Substitutions in a minibinder against a Clostridium GntR-family transcriptional regulator

Target, a GntR-family transcriptional regulator from Clostridium (possibly one domain of it): MNEFTIKKNKSYYEQAYHSIKKMIFDGIFENGEFICETKIAQQFNTSRSPVREAIRTLEMEGLLIKEGRKFKVYEPTKEDMQQIFECKQGLEFMTVKLATERASDKELNEIQQALKEVEDKIKETDYQLSNDVILMNIKFHDLILKYSKNTRIKNQLDNLKSLVYFYRIITLSEKDRFREIYEQHVEIFNFMKKRDAKRSAEMMFYHIQCDMDHVKMLIEK

Starting binder: MSLYQNGMQYYDLIETAKEKGIDEKKALKIIQPYLDLILEALKTGDPDIVKKEDYDEVLKQLQ

Predicted structure:
């Protein structure tokens, strides 16, 4: 055996992935429309395998949802959003508990610095939302997850990451809720600094409950 | 286009900038006008304020 083959399916997979994603973003596939794997493969003049893999990647990213044996363009329902937040609550309760127990003082200082960056931005802009604020807010949760030192929880929370961006735009866009988010993050960290794992985790659970209640209120309107 | 899809496009732009290795500060400047459109859509309740051309333009600027 003198040769090995570079896998051509990866290139077809990447083309299928980007093409389907663009079709969703362009509105060629409408919300709730079922995606036909065979029809797409015919349209792309390719086999079903790279199309199936692209569809599964798009489902993991939150653009498609599996319904039975079929996939459709995902649009969150109020009930599905509630179930997602319930999962997030339980998982992040544990990330804070574990990070409070496991993070070094140096690692806690990194979390404190992330809060300081948000505080500085709030003082500069009076709670005006920007890309920086969204990323800094997500960083607070990401550092806690990292310093929980539990990769199994990380893998589960990573599946919800695209949704986190969506709801953070919603929650941080309201000045009163933005202020509450910052104040709640500071309170969570204060319990972490005291190494009070129980109270830090309870505060995180309450914080995510407030996020869920806020998002539900806006979706209902 | 729905607000959820607008948010997914925003997430895609952020991740694309990271994948291409674009300086974060530069990338965020390029993406900021897209976020501003999403915020207007959210305030008015009209997700059609964010158009596909807006996403395409930002994606193009991310090289």

All structures and binding outcomes here come from computation, and none has been measured in an experiment.

1. Following Y4N+Q32K+L39A, the binder is predicted to hold the target far less tightly than the starting design does. In the starting binder, Tyr4 lies against target Tyr74, Pro76 and Phe166 and hydrogen-bonds to the Gly62 backbone. Binder Gln32 hydrogen-bonds to target Asn131, and binder Leu39 touches target Leu129. The mutant cannot be placed reliably, so its contacts are unknown. Losing an aromatic ring and a leucine plausibly costs hydrophobic burial, but the substitutions cannot be separated.

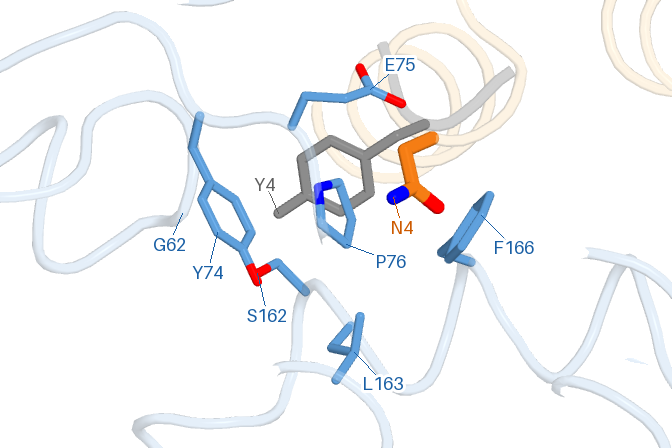
Y4N, with the mutant laid onto the earlier pose, old side chain gray, new one orange and target residues blue, including Gly62, Tyr74, Pro76 and Phe166. Only one of the repeated predictions is pictured each time, with dashes for its possible hydrogen bonds; the text goes by what most predictions agree on, which may be fewer bonds.

2. D12Y+L28N is a predicted gain for binding. On the binder's first helix, Tyr12 gives up the aspartate's salt bridge to target Lys21 and lies against target Lys22 and Phe25, where a ring may cover more nonpolar surface. On the second helix, Asn28 loses the leucine's contact with target Leu135 but hydrogen-bonds to target Asn131 beside Asp132, a polar spot that should suit an amide. Binder Tyr4 also moves its hydrogen bond to the target's Leu163 backbone and picks up Tyr167. Both substitutions are carried forward.

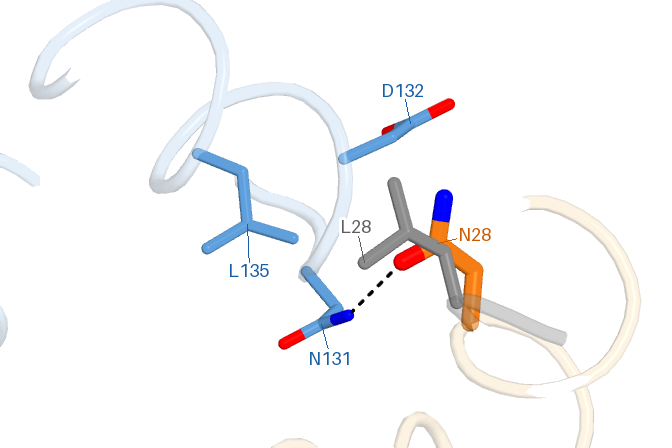
L28N beside target Asn131, Asp132 and Leu135.

3. According to the prediction, M8Q+I14V+Q32D makes the binder better at holding the target. Binder Gln8 rests on target Phe25, as the methionine did. Binder Val14 only grazes target Leu135 and Tyr165, which the isoleucine reached properly. Binder Asp32 keeps the hydrogen bond to the target's Asn131 backbone but leaves Ser130. These mostly thinner contacts do not explain the improvement. All three substitutions join the running best.

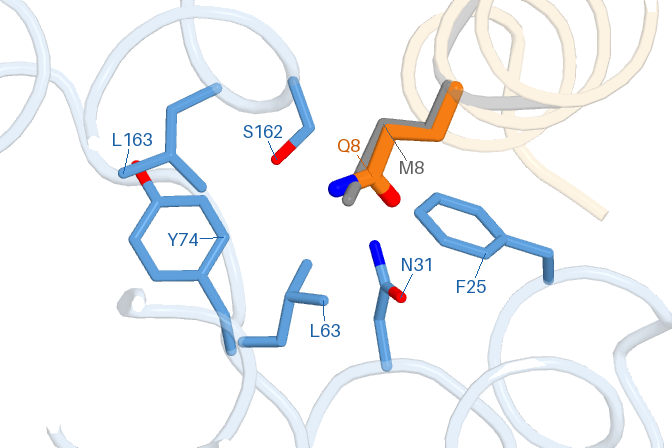
M8Q with target Phe25, Asn31, Leu63 and Ser162 among the surrounding residues.

4. The complex with the binder bearing Y10H+E24Q is likely about as tight as with the running best. Binder Tyr10 hydrogen-bonds to target Asn131 and lies against Ile134, Tyr165 and Ile169. Histidine loses Ile134 but keeps the rest and adds a hydrogen bond to Tyr165, so a smaller polar ring seems adequate. Binder position 24 stays at the fringe of the interface. Neither substitution is kept.

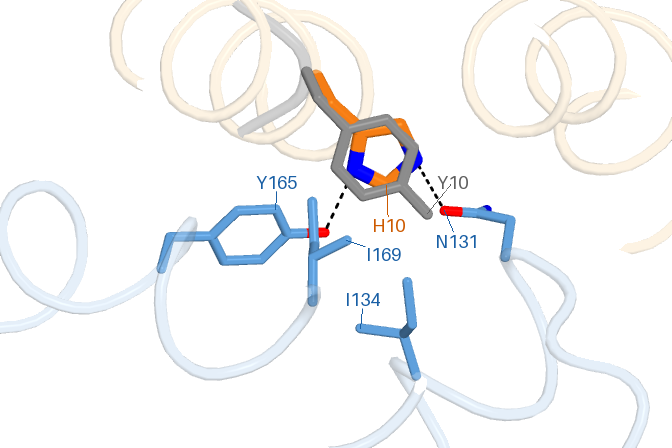
Y10H among target Asn131, Ile134, Tyr165 and Ile169.

5. Q9N+L42I makes predicted binding much weaker. Binder Gln9 hydrogen-bonds to the backbone of target Phe25, and asparagine, one methylene shorter, hardly reaches that residue. Binder Leu42 sits on target Phe166 and Ile170, whereas the isoleucine only brushes Ile169 and Ser173. Binder Tyr4 also loses its bond to target Leu163. This mutant alone cannot tell us which substitution matters more.

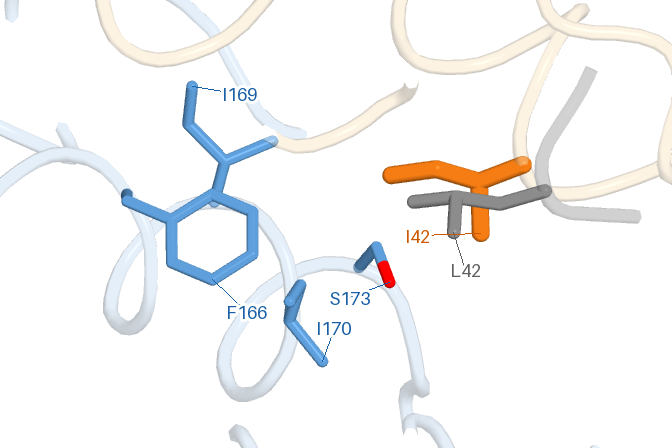
L42I near target Phe166, Ile169, Ile170 and Ser173.

6. For L3F+N28D, the computed call is worse. Binder Phe3 touches target Phe166 just as the leucine did. Binder Asp28 retains the hydrogen bond to target Asn131 but puts a negative charge next to target Asp132. Repulsion is a reasonable suspect, although binder Tyr4 also loses target Leu163 and Tyr167, and the neighboring phenylalanine could contribute to that.

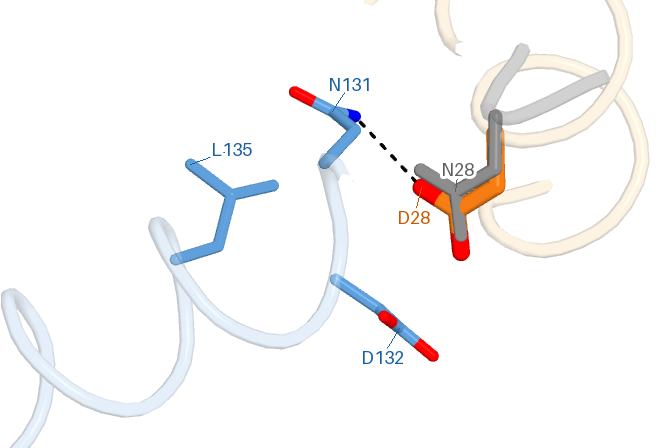
N28D beside target Asn131, Asp132 and Leu135.

7. With Q9N+E24Q, the binder is expected to grip the target less tightly. Binder Asn9 has no lasting contact, so the bond to the target's Phe25 backbone is gone, while binder Gln24 remains peripheral. Since E24Q was tolerated in mutant 4, the shorter side chain at position 9 is the likelier cause.

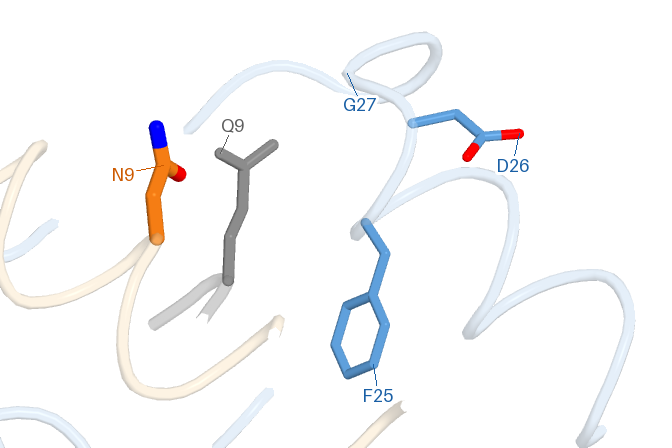
Q9N opposite target Phe25, Asp26 and Gly27.

8. G7V+L39Y is a large predicted loss for binding. Binder Gly7 lies just clear of target Tyr165, Phe166 and Ile169, and valine presses against them. Binder Tyr39 trades the leucine's contact with target Leu129 for Ser173. Nearby, binder Leu3 loses target Phe166, and binder Tyr4 loses target Leu163 and Tyr167. The valine may be propping the first helix away from the target, though the bulky tyrosine could also be responsible.

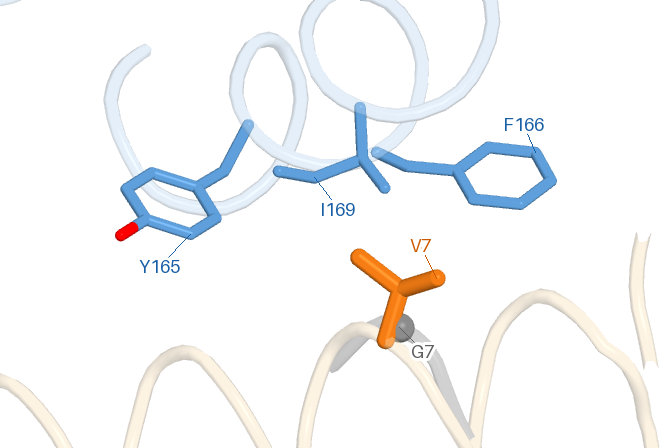
G7V facing target Tyr165, Phe166 and Ile169.

9. The prediction has Q9N+Y10H+L42I making the binder far worse at holding the target. Binder Asn9 touches target Phe25 without the backbone hydrogen bond. Binder His10 bonds to target Asn131 and Tyr165 but loses Ile134 and Ile169, and binder Ile42 keeps target Phe166 but not Ile170. Y10H was tolerated earlier, so suspicion falls on the pair shared with mutant 5.

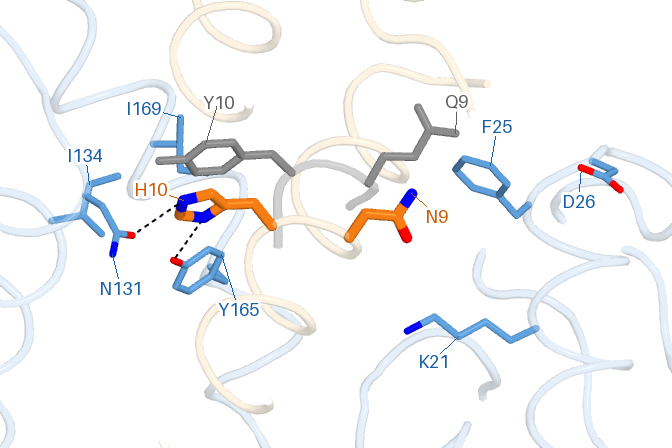
Y10H and Q9N with target Phe25, Asn131, Ile134, Tyr165 and Ile169.

10. The complex formed with Q9N+L42I+D48S is likely much looser than with the running best. Binder position 48 is in a loop and has no stable contact with the target as either residue. Binder Asn9 again only skims target Phe25, and this time binder Ile42 holds target Ile170 but loses Phe166. The recurring pair is the simplest explanation.

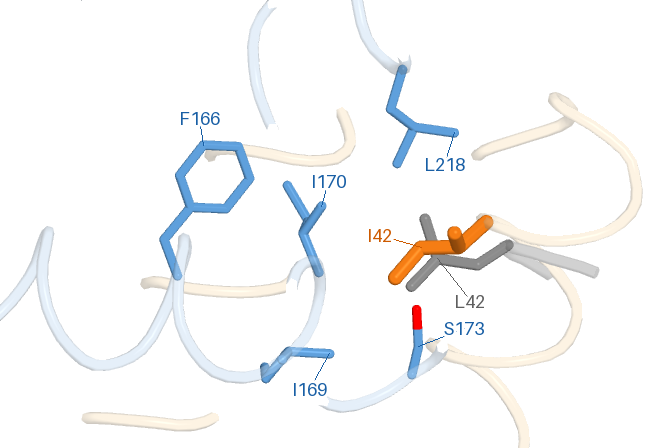
L42I with target Phe166, Ile169, Ile170, Ser173 and Leu218.

11. L35T+L42I makes modelled binding much weaker. Binder Leu35 spans target Ser130 and Ile134, but the smaller, more polar threonine reaches only Ser130. Binder Ile42 slides off target Phe166 onto Ile169, Ile170 and Ser173. Gln9 is still present in the binder here, so lost hydrophobic cover on target Ile134, perhaps compounded by the slide, is a plausible cause.

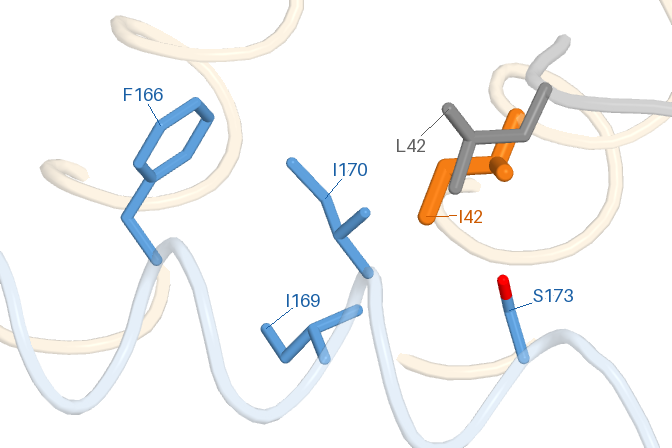
L42I against target Phe166, Ile169, Ile170 and Ser173.

12. Q9N+I38L+V58A is predicted to be worse. Binder Leu38 makes firmer contact with target Ile169 than the isoleucine did, and binder position 58 has no steady contact either way. Binder Asn9 does keep the bond to the target's Phe25 backbone, so a missing bond cannot be the whole story for Q9N. Binder Tyr4 again loses target Leu163 and Tyr167, suggesting that the shorter amide may reach only if the helix shifts.

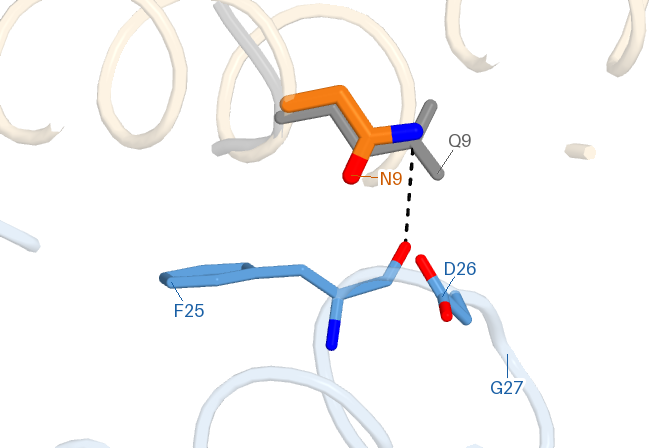
Q9N beside target Phe25, Asp26 and Gly27.

13. After Q8F+Y12D+N28L, the binder is expected to bind far less tightly. Two of these substitutions undo mutant 2: binder Asp12 regains the salt bridge to target Lys21 but leaves Lys22 and Phe25, and binder Leu28 returns to target Leu135. Binder Phe8 spreads over target Phe25, Glu61, Gly62, Leu63 and Ser162, while binder Tyr4 reverts to bonding with target Gly62. The result fits the earlier gain, though the phenylalanine's share is unknown. Broader contact evidently need not improve the prediction.

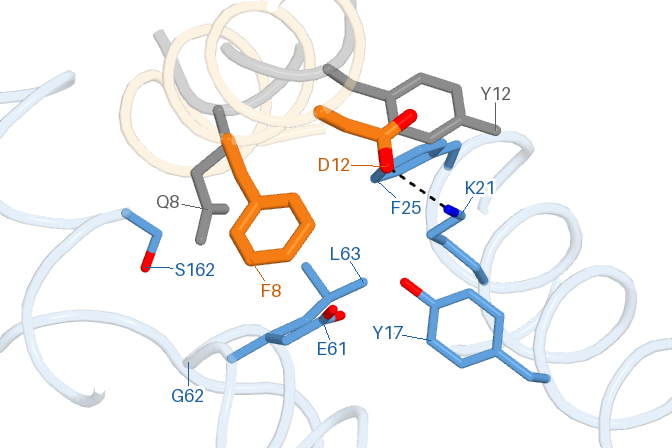
Q8F and Y12D with target Lys21, Phe25, Glu61, Gly62, Leu63 and Ser162.

14. Y10F+L35A+L59F is a large computed loss for binding. Binder Phe10 keeps the ring's packing but has no hydroxyl to bond to target Asn131. Binder Ala35 loses target Ser130 and Ile134, and binder Phe59, on the third helix, settles on target Lys22. Binder Asn28 also loses its bond to target Asn131, and binder Asp32 comes close to the like-charged target Asp132. Disruption around target Asn131 and Ile134 seems the likeliest reason.

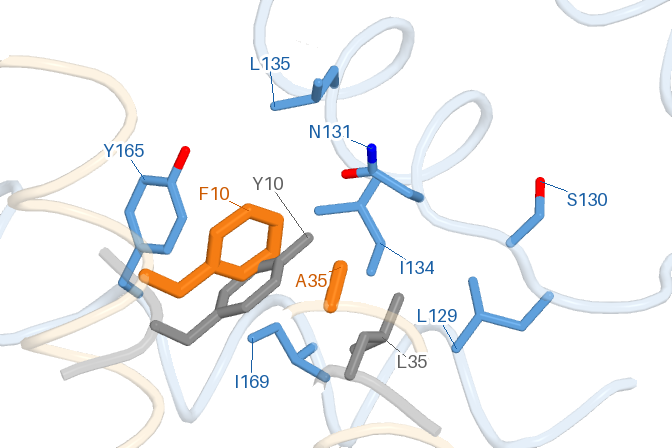
Y10F and L35A with target Ser130, Asn131, Ile134, Tyr165 and Ile169.

15. By the prediction, N6Q+V14T+L42I leaves the binder about as good at holding the target as the running best. Binder position 6 makes no persistent contact, and position 14 stays marginal. Binder Ile42 now keeps both target Phe166 and Ile170. Isoleucine is therefore tolerable here, and the earlier predicted losses with L42I probably depended on the accompanying Q9N or L35T. The running best is unchanged.

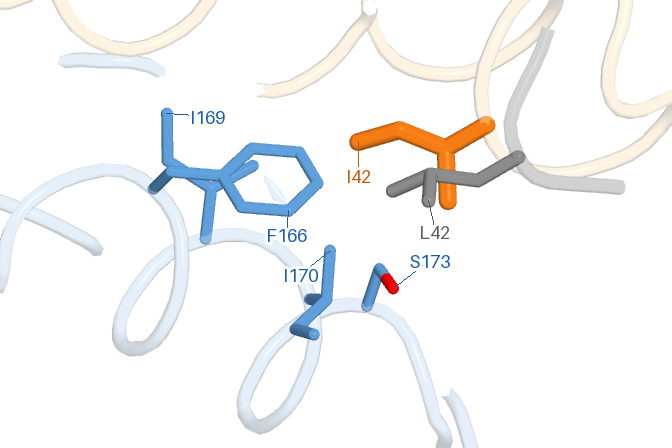
L42I alongside target Phe166, Ile169, Ile170 and Ser173.

16. The complex bearing Y10R+D32Y is likely far looser than with the running best, and the binder adopts a different pose. Binder Arg10 hydrogen-bonds to target Asn131, Ser173 and the Gln128 backbone, but the ring's packing on Ile134, Tyr165 and Ile169 is gone. Binder Tyr32 loses the bond to the target's Asn131 backbone and rests on Asp126. The new polar contacts apparently cannot replace the original arrangement.

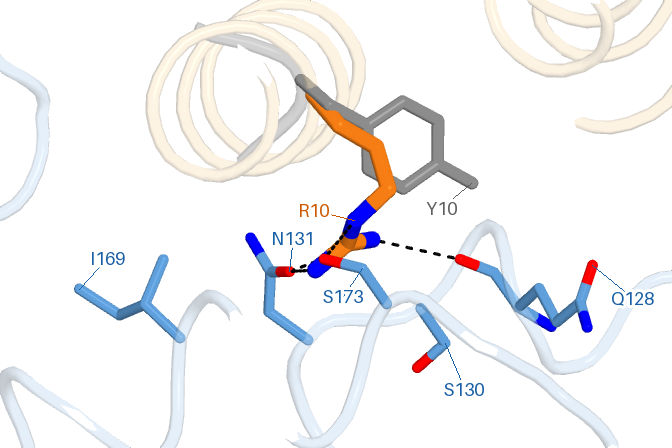
Y10R, with the old binder laid onto the new pose, near target Gln128, Asn131, Ile169 and Ser173.

The best design overall is mutant 3, carrying M8Q+D12Y+I14V+L28N+Q32D. It is predicted to bind far better than the starting design, and its interface is modelled with confidence.

Final binder: MSLYQNGQQYYYLVETAKEKGIDEKKANKIIDPYLDLILEALKTGDPDIVKKEDYDEVLKQLQ

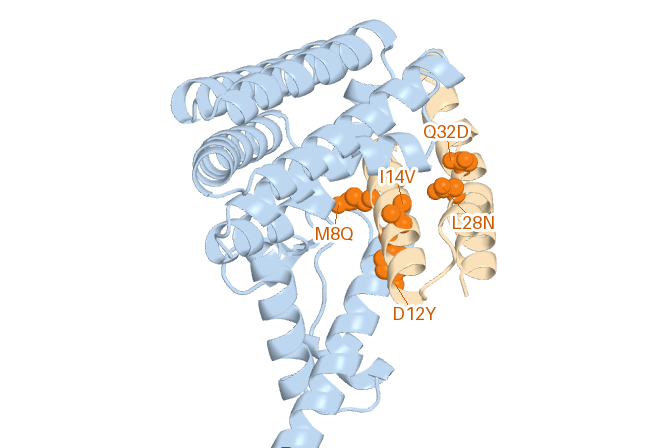
The final complex, with the target pale blue, the binder pale orange and side chains that differ from the start as orange spheres.

What the predictions favor for this target, bearing in mind that every substitution was tested alongside others, is aromatic packing from the binder's first helix. Binder Tyr4 covers target Tyr74, Pro76, Phe166 and Tyr167, binder Tyr11 covers target Phe25 and Tyr165, and binder Tyr12 covers target Lys22 and Phe25. Position 10 seems to need a ring that can also hydrogen-bond to target Asn131, either tyrosine or histidine. Glutamine is favored at binder position 9 for reaching the target's Phe25 backbone, and glycine at 7 for a close approach.

On the binder's second helix, the predictions favor Asn28 and Asp32 bonding to target Asn131. Hydrophobic side chains complete the interface: binder Leu35 on target Ile134, binder Leu39 on target Leu129, and binder Leu42, or in some settings isoleucine, on target Phe166 and Ile170.

The changes to avoid are those that accompanied predicted losses: shortening binder positions 4, 9 or 35, adding bulk at 7, putting a large aromatic at 8, 32 or 39, removing the polar ring at 10, and placing an acid at 28 beside target Asp132.